Engineer: The target is a BolA-like protein from Pseudomonadota: MTPTPEQIADMIRTHLPDADVEVRLYSGNDHFEMTVVSSAFIGKTRVAQHQMVYAALGEHMKQAIHALALKTAAPKE

The starting design is a nanobody: EVQLVESGGGVVQPGGSLRLSCAASGFTISNYGMYWYRQAAGIERELIASIVGDTFTHYVDSVKGRFTISRDNSENTMYLQMNSLRAEDTGLYYCAANRTGTRRGTLYWGQGTLVTVSS

Predicted complex (target, then binder):
Amino acid sequence: MTPTPEQIADMIRTHLPDADVEVRLYSGNDHFEMTVVSSAFIGKTRVAQHQMVYAALGEHMKQAIHALALKTAAPKE
Amino acid sequence: EVQLVESGGGVVQPGGSLRLSCAASGFTISNYGMYWYRQAAGIERELIASIVGDTFTHYVDSVKGRFTISRDNSENTMYLQMNSLRAEDTGLYYCAANRTGTRRGTLYWGQGTLVTVSS
């Protein structure tokens, strides 16, 4: 089963409890646009930030999520 | 008013077990992500276990296989079963919670319960 946007946010928060996660389906049921803001990204490169998100999604990146348009940022304050 | 109250801390010998409780009031835990954090002296508070949604749990490597997070929605309480305790597990243990979903949630914090593992 393809995860819902809410389930994707839950997966992210399991690893990044403070995360502000916006998730949207933009094509079918397996193409997602996502923005993740977390204090854990402070001082991290964009690549490192993205790897943290991929790690939180685990096997779902391989099995159910065919495309992910991902933006990451540290909180402004 | 949202409150989280930890209990169950104490002094235990290496190899021993403790069960921590986090009693919640002012909200229903089934709609929240629930987390255990640990803080040793001179170290930043660290996430050690989480339970979010129906099925999502995560443990840091240092506690995996020894600690089990769980919750009882009828008691509105989260638990941390800690087995095979080690000296490095000593610290102040906090529960934390935020609302599940796609929106930002402020973490609510308990006051902490002290666990001391000492021979």

How does it sit?

Analyst: Its CDR2 loop lies against a target helix, touching Q7, D10, M11, T14 and H15. CDR3 reaches from that helix to target D20, while binder Y35, L47, N98 and L107 gather around P17 in a target loop. Numbering runs sequentially along each chain, without an antibody scheme. All structures and binding effects here are computed predictions, not laboratory measurements.

Engineer: What does the first step, V52->W with H58->T, do?

Analyst: In CDR2, V52 rests against target D10 and T14, and H58 hydrogen-bonds to target H15. The variant is a far poorer predicted binder, with no reliable placement. Tryptophan may crowd the helix and threonine may fall short of H15, but their effects can't be separated.

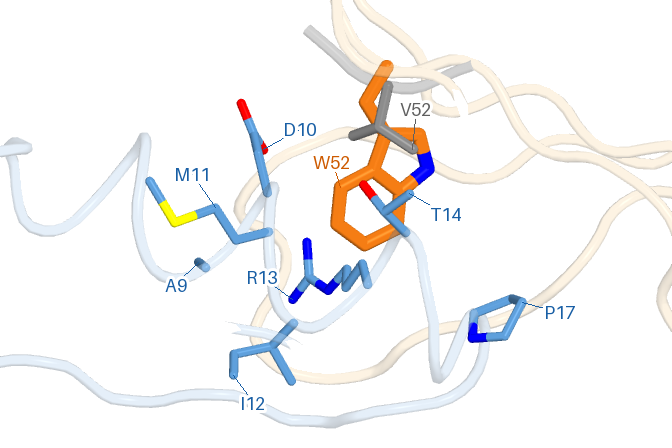
V52->W overlaid on the earlier pose near target D10 and T14, with the old side chain gray, the new one orange and target residues blue. Throughout, dashed lines are the polar contacts of just the one model drawn; only those that persist from model to model count as bonds in the text.

Engineer: And R103->Q with R104->Y, in CDR3?

Analyst: The backbone of R103 hydrogen-bonds to target R13, and R104 lies against target D20. Together the edits are predicted to diminish binding sharply, leaving the pose uncertain. Removing positive charges near an acidic strand may be responsible.

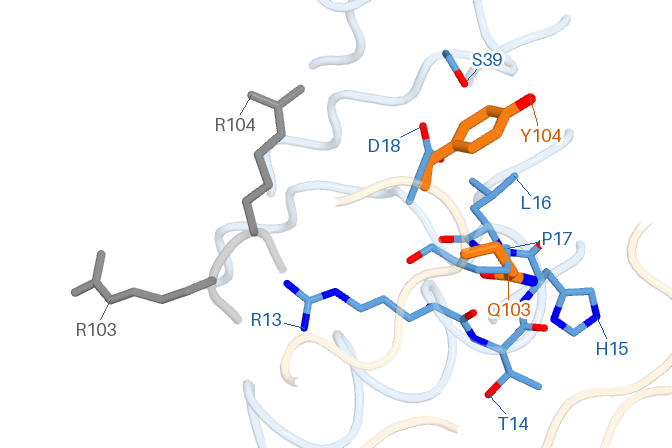
R103->Q and R104->Y on the earlier pose, with target R13, P17 and D18.

Engineer: What about F56->Y with N98->R?

Analyst: F56 in CDR2 covers target Q7, D10 and M11, while N98 in CDR3 hydrogen-bonds to the backbone of target P17. This is a much poorer predicted binder, without a dependable pose. Arginine may be too long for the asparagine's place, though neither edit is isolated.

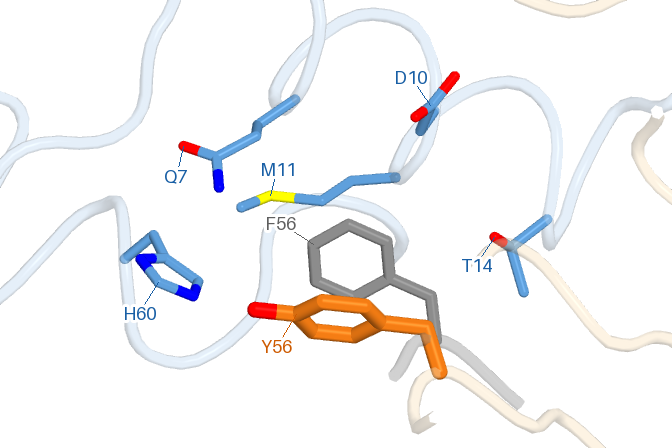
F56->Y on the earlier pose, beside target Q7, D10 and M11.

Engineer: How does R99->H fare?

Analyst: R99, in CDR3, only grazes target R13. The edit is predicted to diminish binding greatly, and no clear pose emerges. So faint a contact doesn't explain the loss.

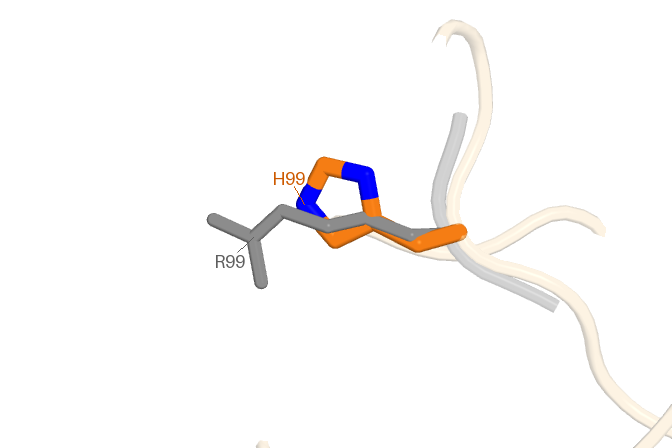
R99->H on the earlier pose, with no target residue close enough to draw.

Engineer: And G101->A, in the same loop?

Analyst: G101 hydrogen-bonds through its backbone to target D10 and R13. Alanine makes a far poorer predicted binder that can't be placed reliably. The loop may need glycine's flexibility or small size to approach the helix.

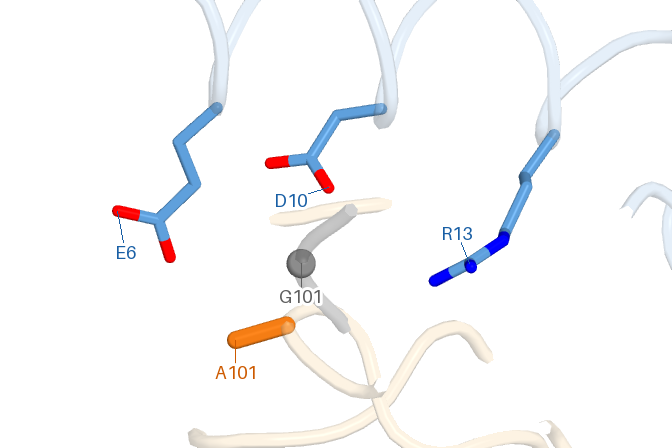
G101->A on the earlier pose, near target E6, D10 and R13.

Engineer: What does T57->I do?

Analyst: T57, in CDR2, just brushes target T14. The edit is predicted to boost binding, so it carries forward in the best design so far. Isoleucine also just brushes T14, while binder T100 now rests against target D10. The benefit may be indirect, since the local contacts don't explain it.

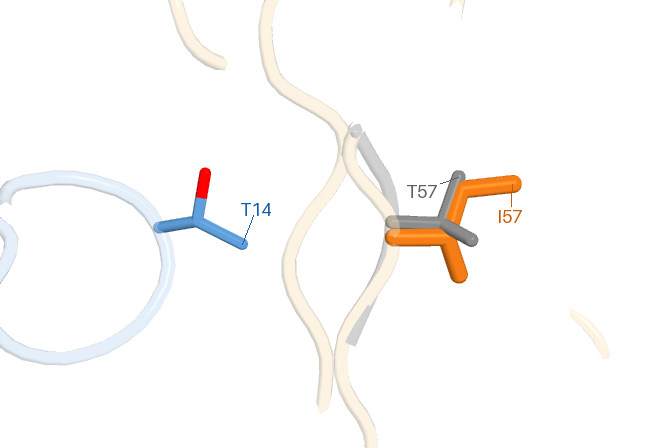
T57->I beside target T14.

Engineer: On that background, what about N98->V?

Analyst: N98 supplies the hydrogen bond to the backbone of target P17. Valine is predicted to diminish binding severely, with no trustworthy pose. Its side chain can't hydrogen-bond, and with the earlier arginine variant this suggests a need for a short polar group.

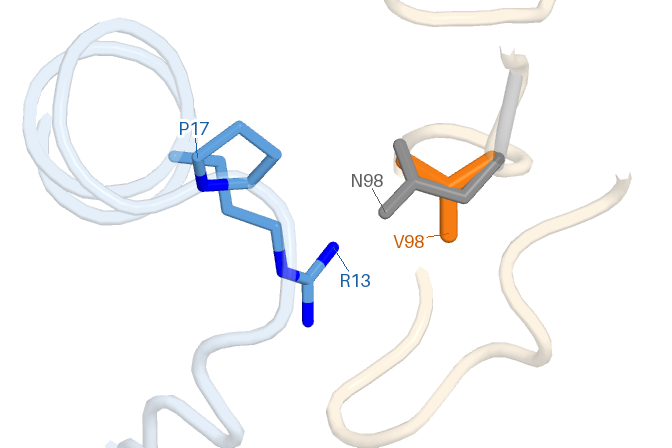
N98->V on the earlier pose, with target R13 and P17.

Engineer: And L107->Y?

Analyst: L107, in CDR3, leans on target P17. The tyrosine variant is a much poorer predicted binder, and its placement is unresolved. A rigid ring may not fit where leucine does.

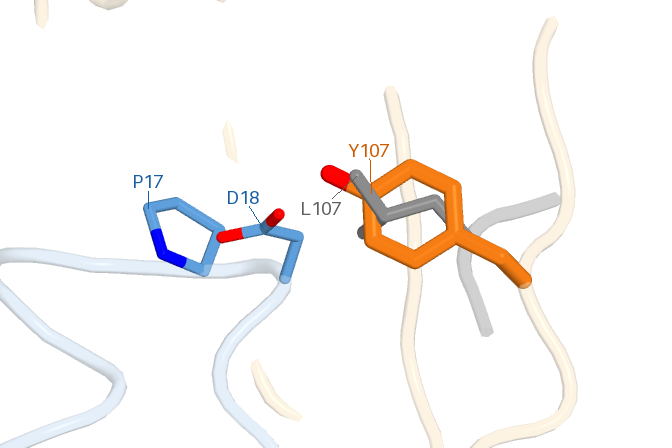
L107->Y on the earlier pose, next to target P17 and D18.

Engineer: What happens with Y35->P?

Analyst: Y35, in CDR1, also presses against target P17. Proline is predicted to diminish binding heavily, leaving no credible pose. It removes the aromatic ring and a backbone hydrogen-bond donor, so both the contact and the nanobody's fold could suffer.

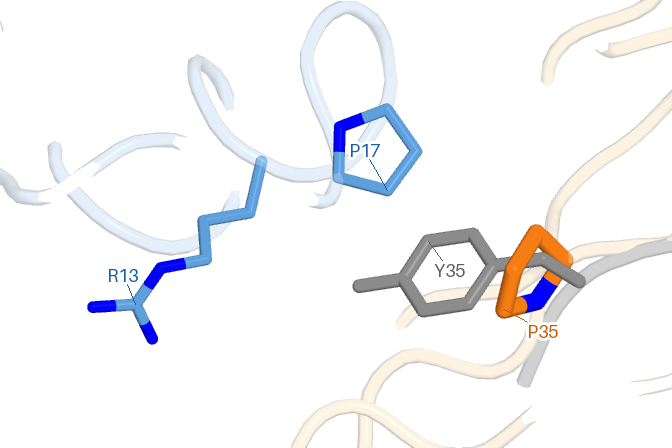
Y35->P on the earlier pose, near target R13 and P17.

Engineer: And Y35->L?

Analyst: This replaces the same ring against target P17. It too is a far poorer predicted binder with an uncertain pose. Leucine is hydrophobic and easier on the backbone than proline, so tyrosine's shape or reach probably matters.

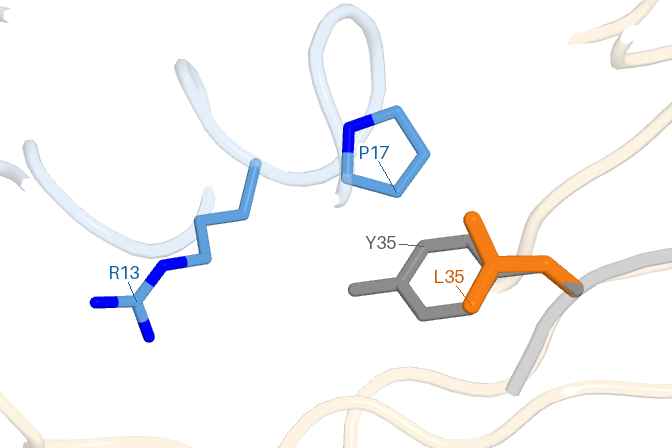
Y35->L on the earlier pose, with target R13 and P17.

Engineer: How about R104->K?

Analyst: In the best design so far, R104 only skims target R13 and D20. The lysine variant is a better predicted binder and is kept. K104 forms a salt bridge with D20, and its backbone hydrogen-bonds to R13. Lysine may present the same charge in a geometry better suited to D20.

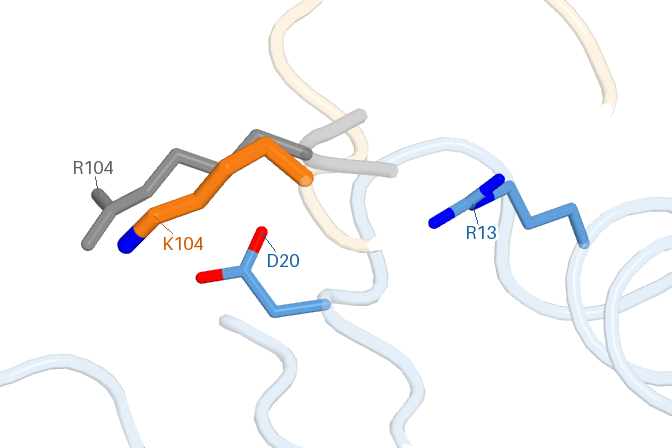
R104->K with target R13 and D20.

Engineer: What does the step pairing S50->R with G101->V give?

Analyst: S50, in CDR2, hydrogen-bonds to the backbone of target T14, and G101 now lightly touches target E6, D10 and R13. The pair is predicted to diminish binding drastically, with no settled pose. Either larger residue could crowd the helix, and the earlier alanine result suggests valine alone might suffice.

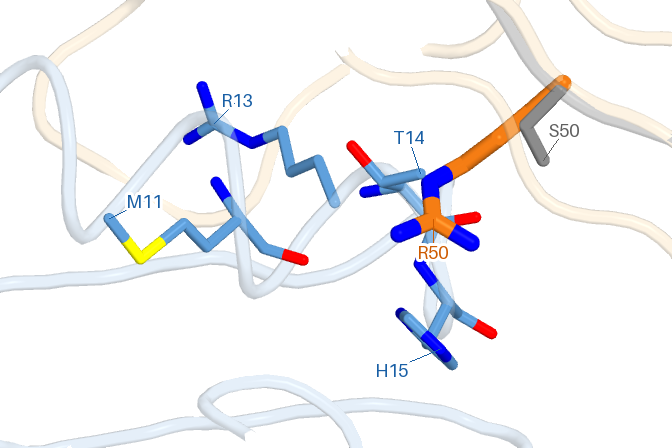
S50->R on the earlier pose, near target R13, T14 and H15.

Engineer: And R99->N?

Analyst: R99 still makes only glancing contact with target R13. Asparagine gives a much poorer predicted binder, lacking a reliable pose. Again the contacts offer no explanation, though arginine might support the shape of CDR3.

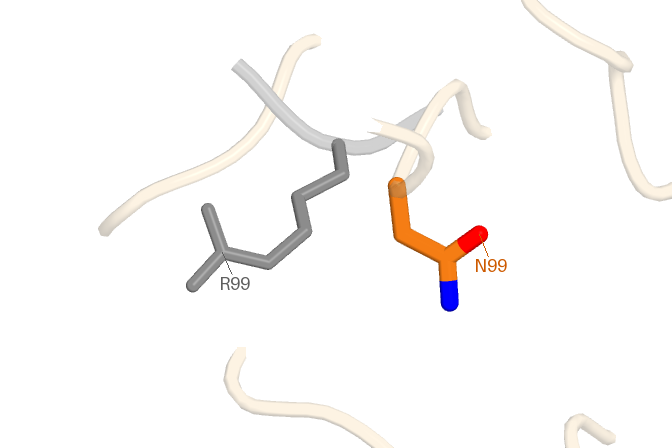
R99->N on the earlier pose, with no target residue near enough to show.

Engineer: What about L107->W?

Analyst: L107 now lies against target P17 and D18. Tryptophan is predicted to diminish binding steeply, and placement becomes uncertain. As with tyrosine, the space seems ill suited to a large aromatic group.

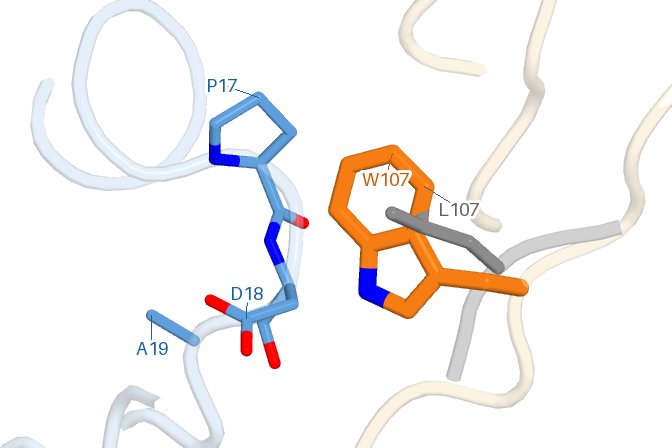
L107->W on the earlier pose, beside target P17, D18 and A19.

Engineer: And G105->S?

Analyst: The backbone of G105, in CDR3, hydrogen-bonds to target D20 and the backbone of target A19. Predicted binding is about unchanged, so glycine stays. Serine keeps the D20 bond, touches target R13 and D18, and bonds to the backbone of P17 instead of A19. Binder T102 gains a hydrogen bond to R13 while K104 loses one, so gains and losses may cancel.

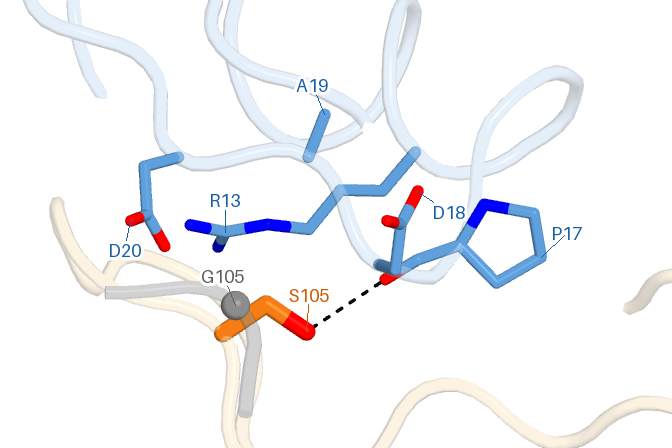
G105->S among target R13, P17, D18, A19 and D20.

Engineer: How does F56->N compare?

Analyst: F56 now covers target D10, M11 and T14. The variant is a comparable predicted binder and isn't carried forward. Asparagine retains just the T14 contact, and binder R103 loses a salt bridge with target E22. The ring's broader coverage appears dispensable.

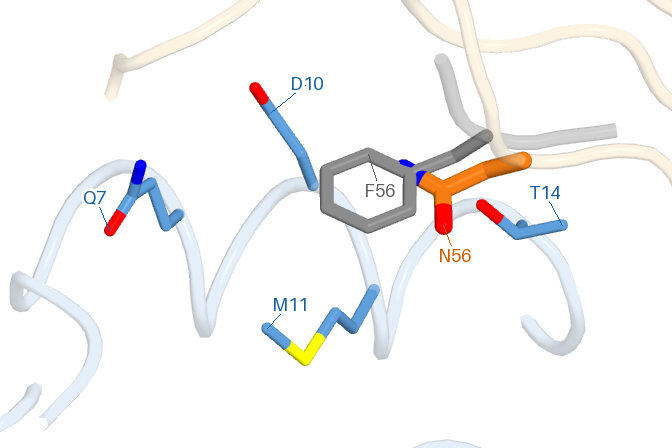
F56->N near target Q7, D10, M11 and T14.

Engineer: What about Y35->V with F56->I?

Analyst: Y35 meets target P17, and F56 meets target D10, M11 and T14. This step is predicted to diminish binding greatly, with no convincing pose. The single edits at these positions point toward losing Y35 as the cause, though isoleucine may contribute.

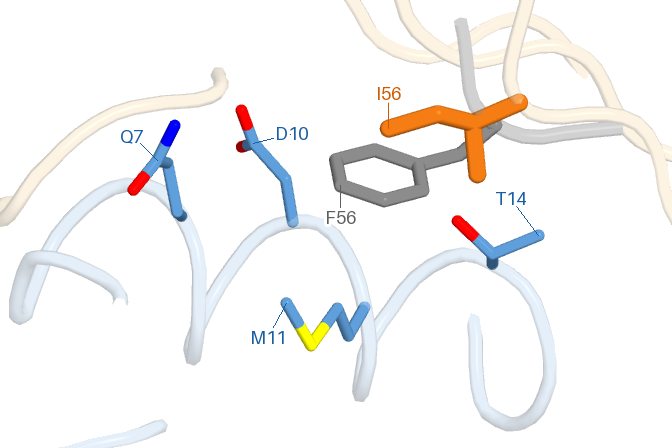
F56->I on the earlier pose, with target D10, M11 and T14.

Engineer: And F56->Y with R103->K?

Analyst: F56 sits on that same helical patch. R103 makes backbone hydrogen bonds to target R13 and V21, and lies against target E22, forming a salt bridge. The pair is predicted to boost binding and joins the best design so far. Both new residues keep the old contacts, which leaves the gain unexplained, and neither can take sole credit. Tyrosine's acceptance here does suggest that N98->R was the trouble in its earlier pairing.

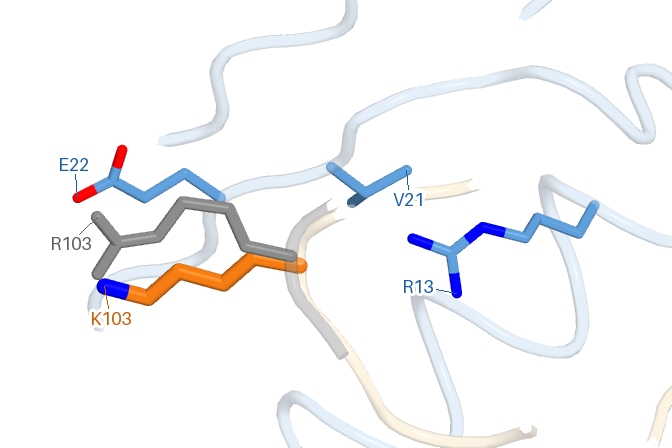
R103->K with target R13, V21 and E22.

Engineer: What does R99->D do?

Analyst: R99 remains at the fringe of target R13. With aspartate, the design is a far poorer predicted binder and has no dependable pose. Three different replacements now fare alike, suggesting that arginine's charge or length matters in a way the target contacts don't reveal.

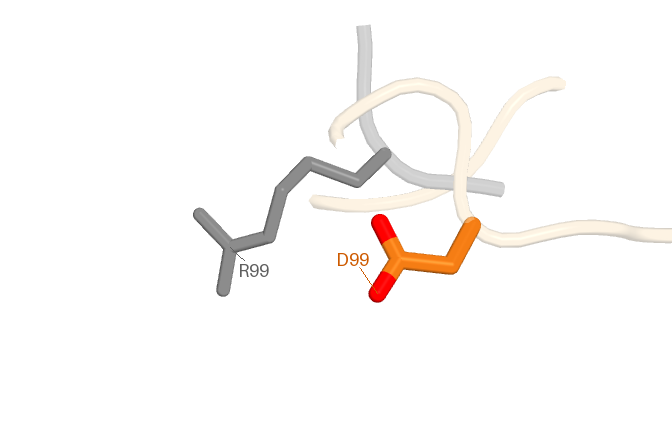
R99->D, with no target residue close enough to draw.

Engineer: Where does that leave the design?

Analyst: The overall best carries F56->Y, T57->I, R103->K and R104->K. It is a far better predicted binder than the start, with moderate confidence in its modelled interface.

Its sequence is: EVQLVESGGGVVQPGGSLRLSCAASGFTISNYGMYWYRQAAGIERELIASIVGDTYIHYVDSVKGRFTISRDNSENTMYLQMNSLRAEDTGLYYCAANRTGTKKGTLYWGQGTLVTVSS

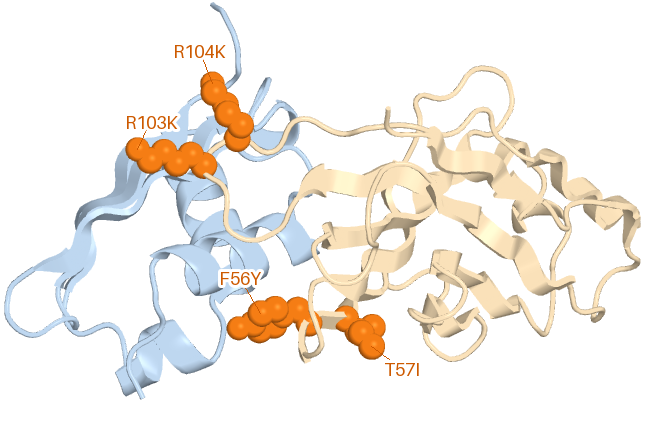
The whole final complex, with the target pale blue, the binder pale orange and side chains that differ from the start as orange spheres.

Engineer: What does this target want from a binder?

Analyst: The predictions favor a close fit around target P17, built from binder Y35, Y37, L47, N98 and L107. That means an aromatic ring at 35, a short hydrogen-bonding side chain at 98 and a medium aliphatic one at 107.

Along the target strand, they favor lysines at binder 103 and 104, pairing with target E22 and D20, while the CDR3 backbone bonds to target R13, A19 and V21. Against the helix, they favor glycine at binder 101, along with compact S50 and V52 and hydrogen-bonding H58, although those three are only changed in pairs. Binder position 56 is more tolerant, and I57 and R99 are preferred despite scant contact.

They argue against adding bulk at 101, putting large rings at 107, replacing Y35, N98 or R99, or removing both positive charges facing the acidic strand.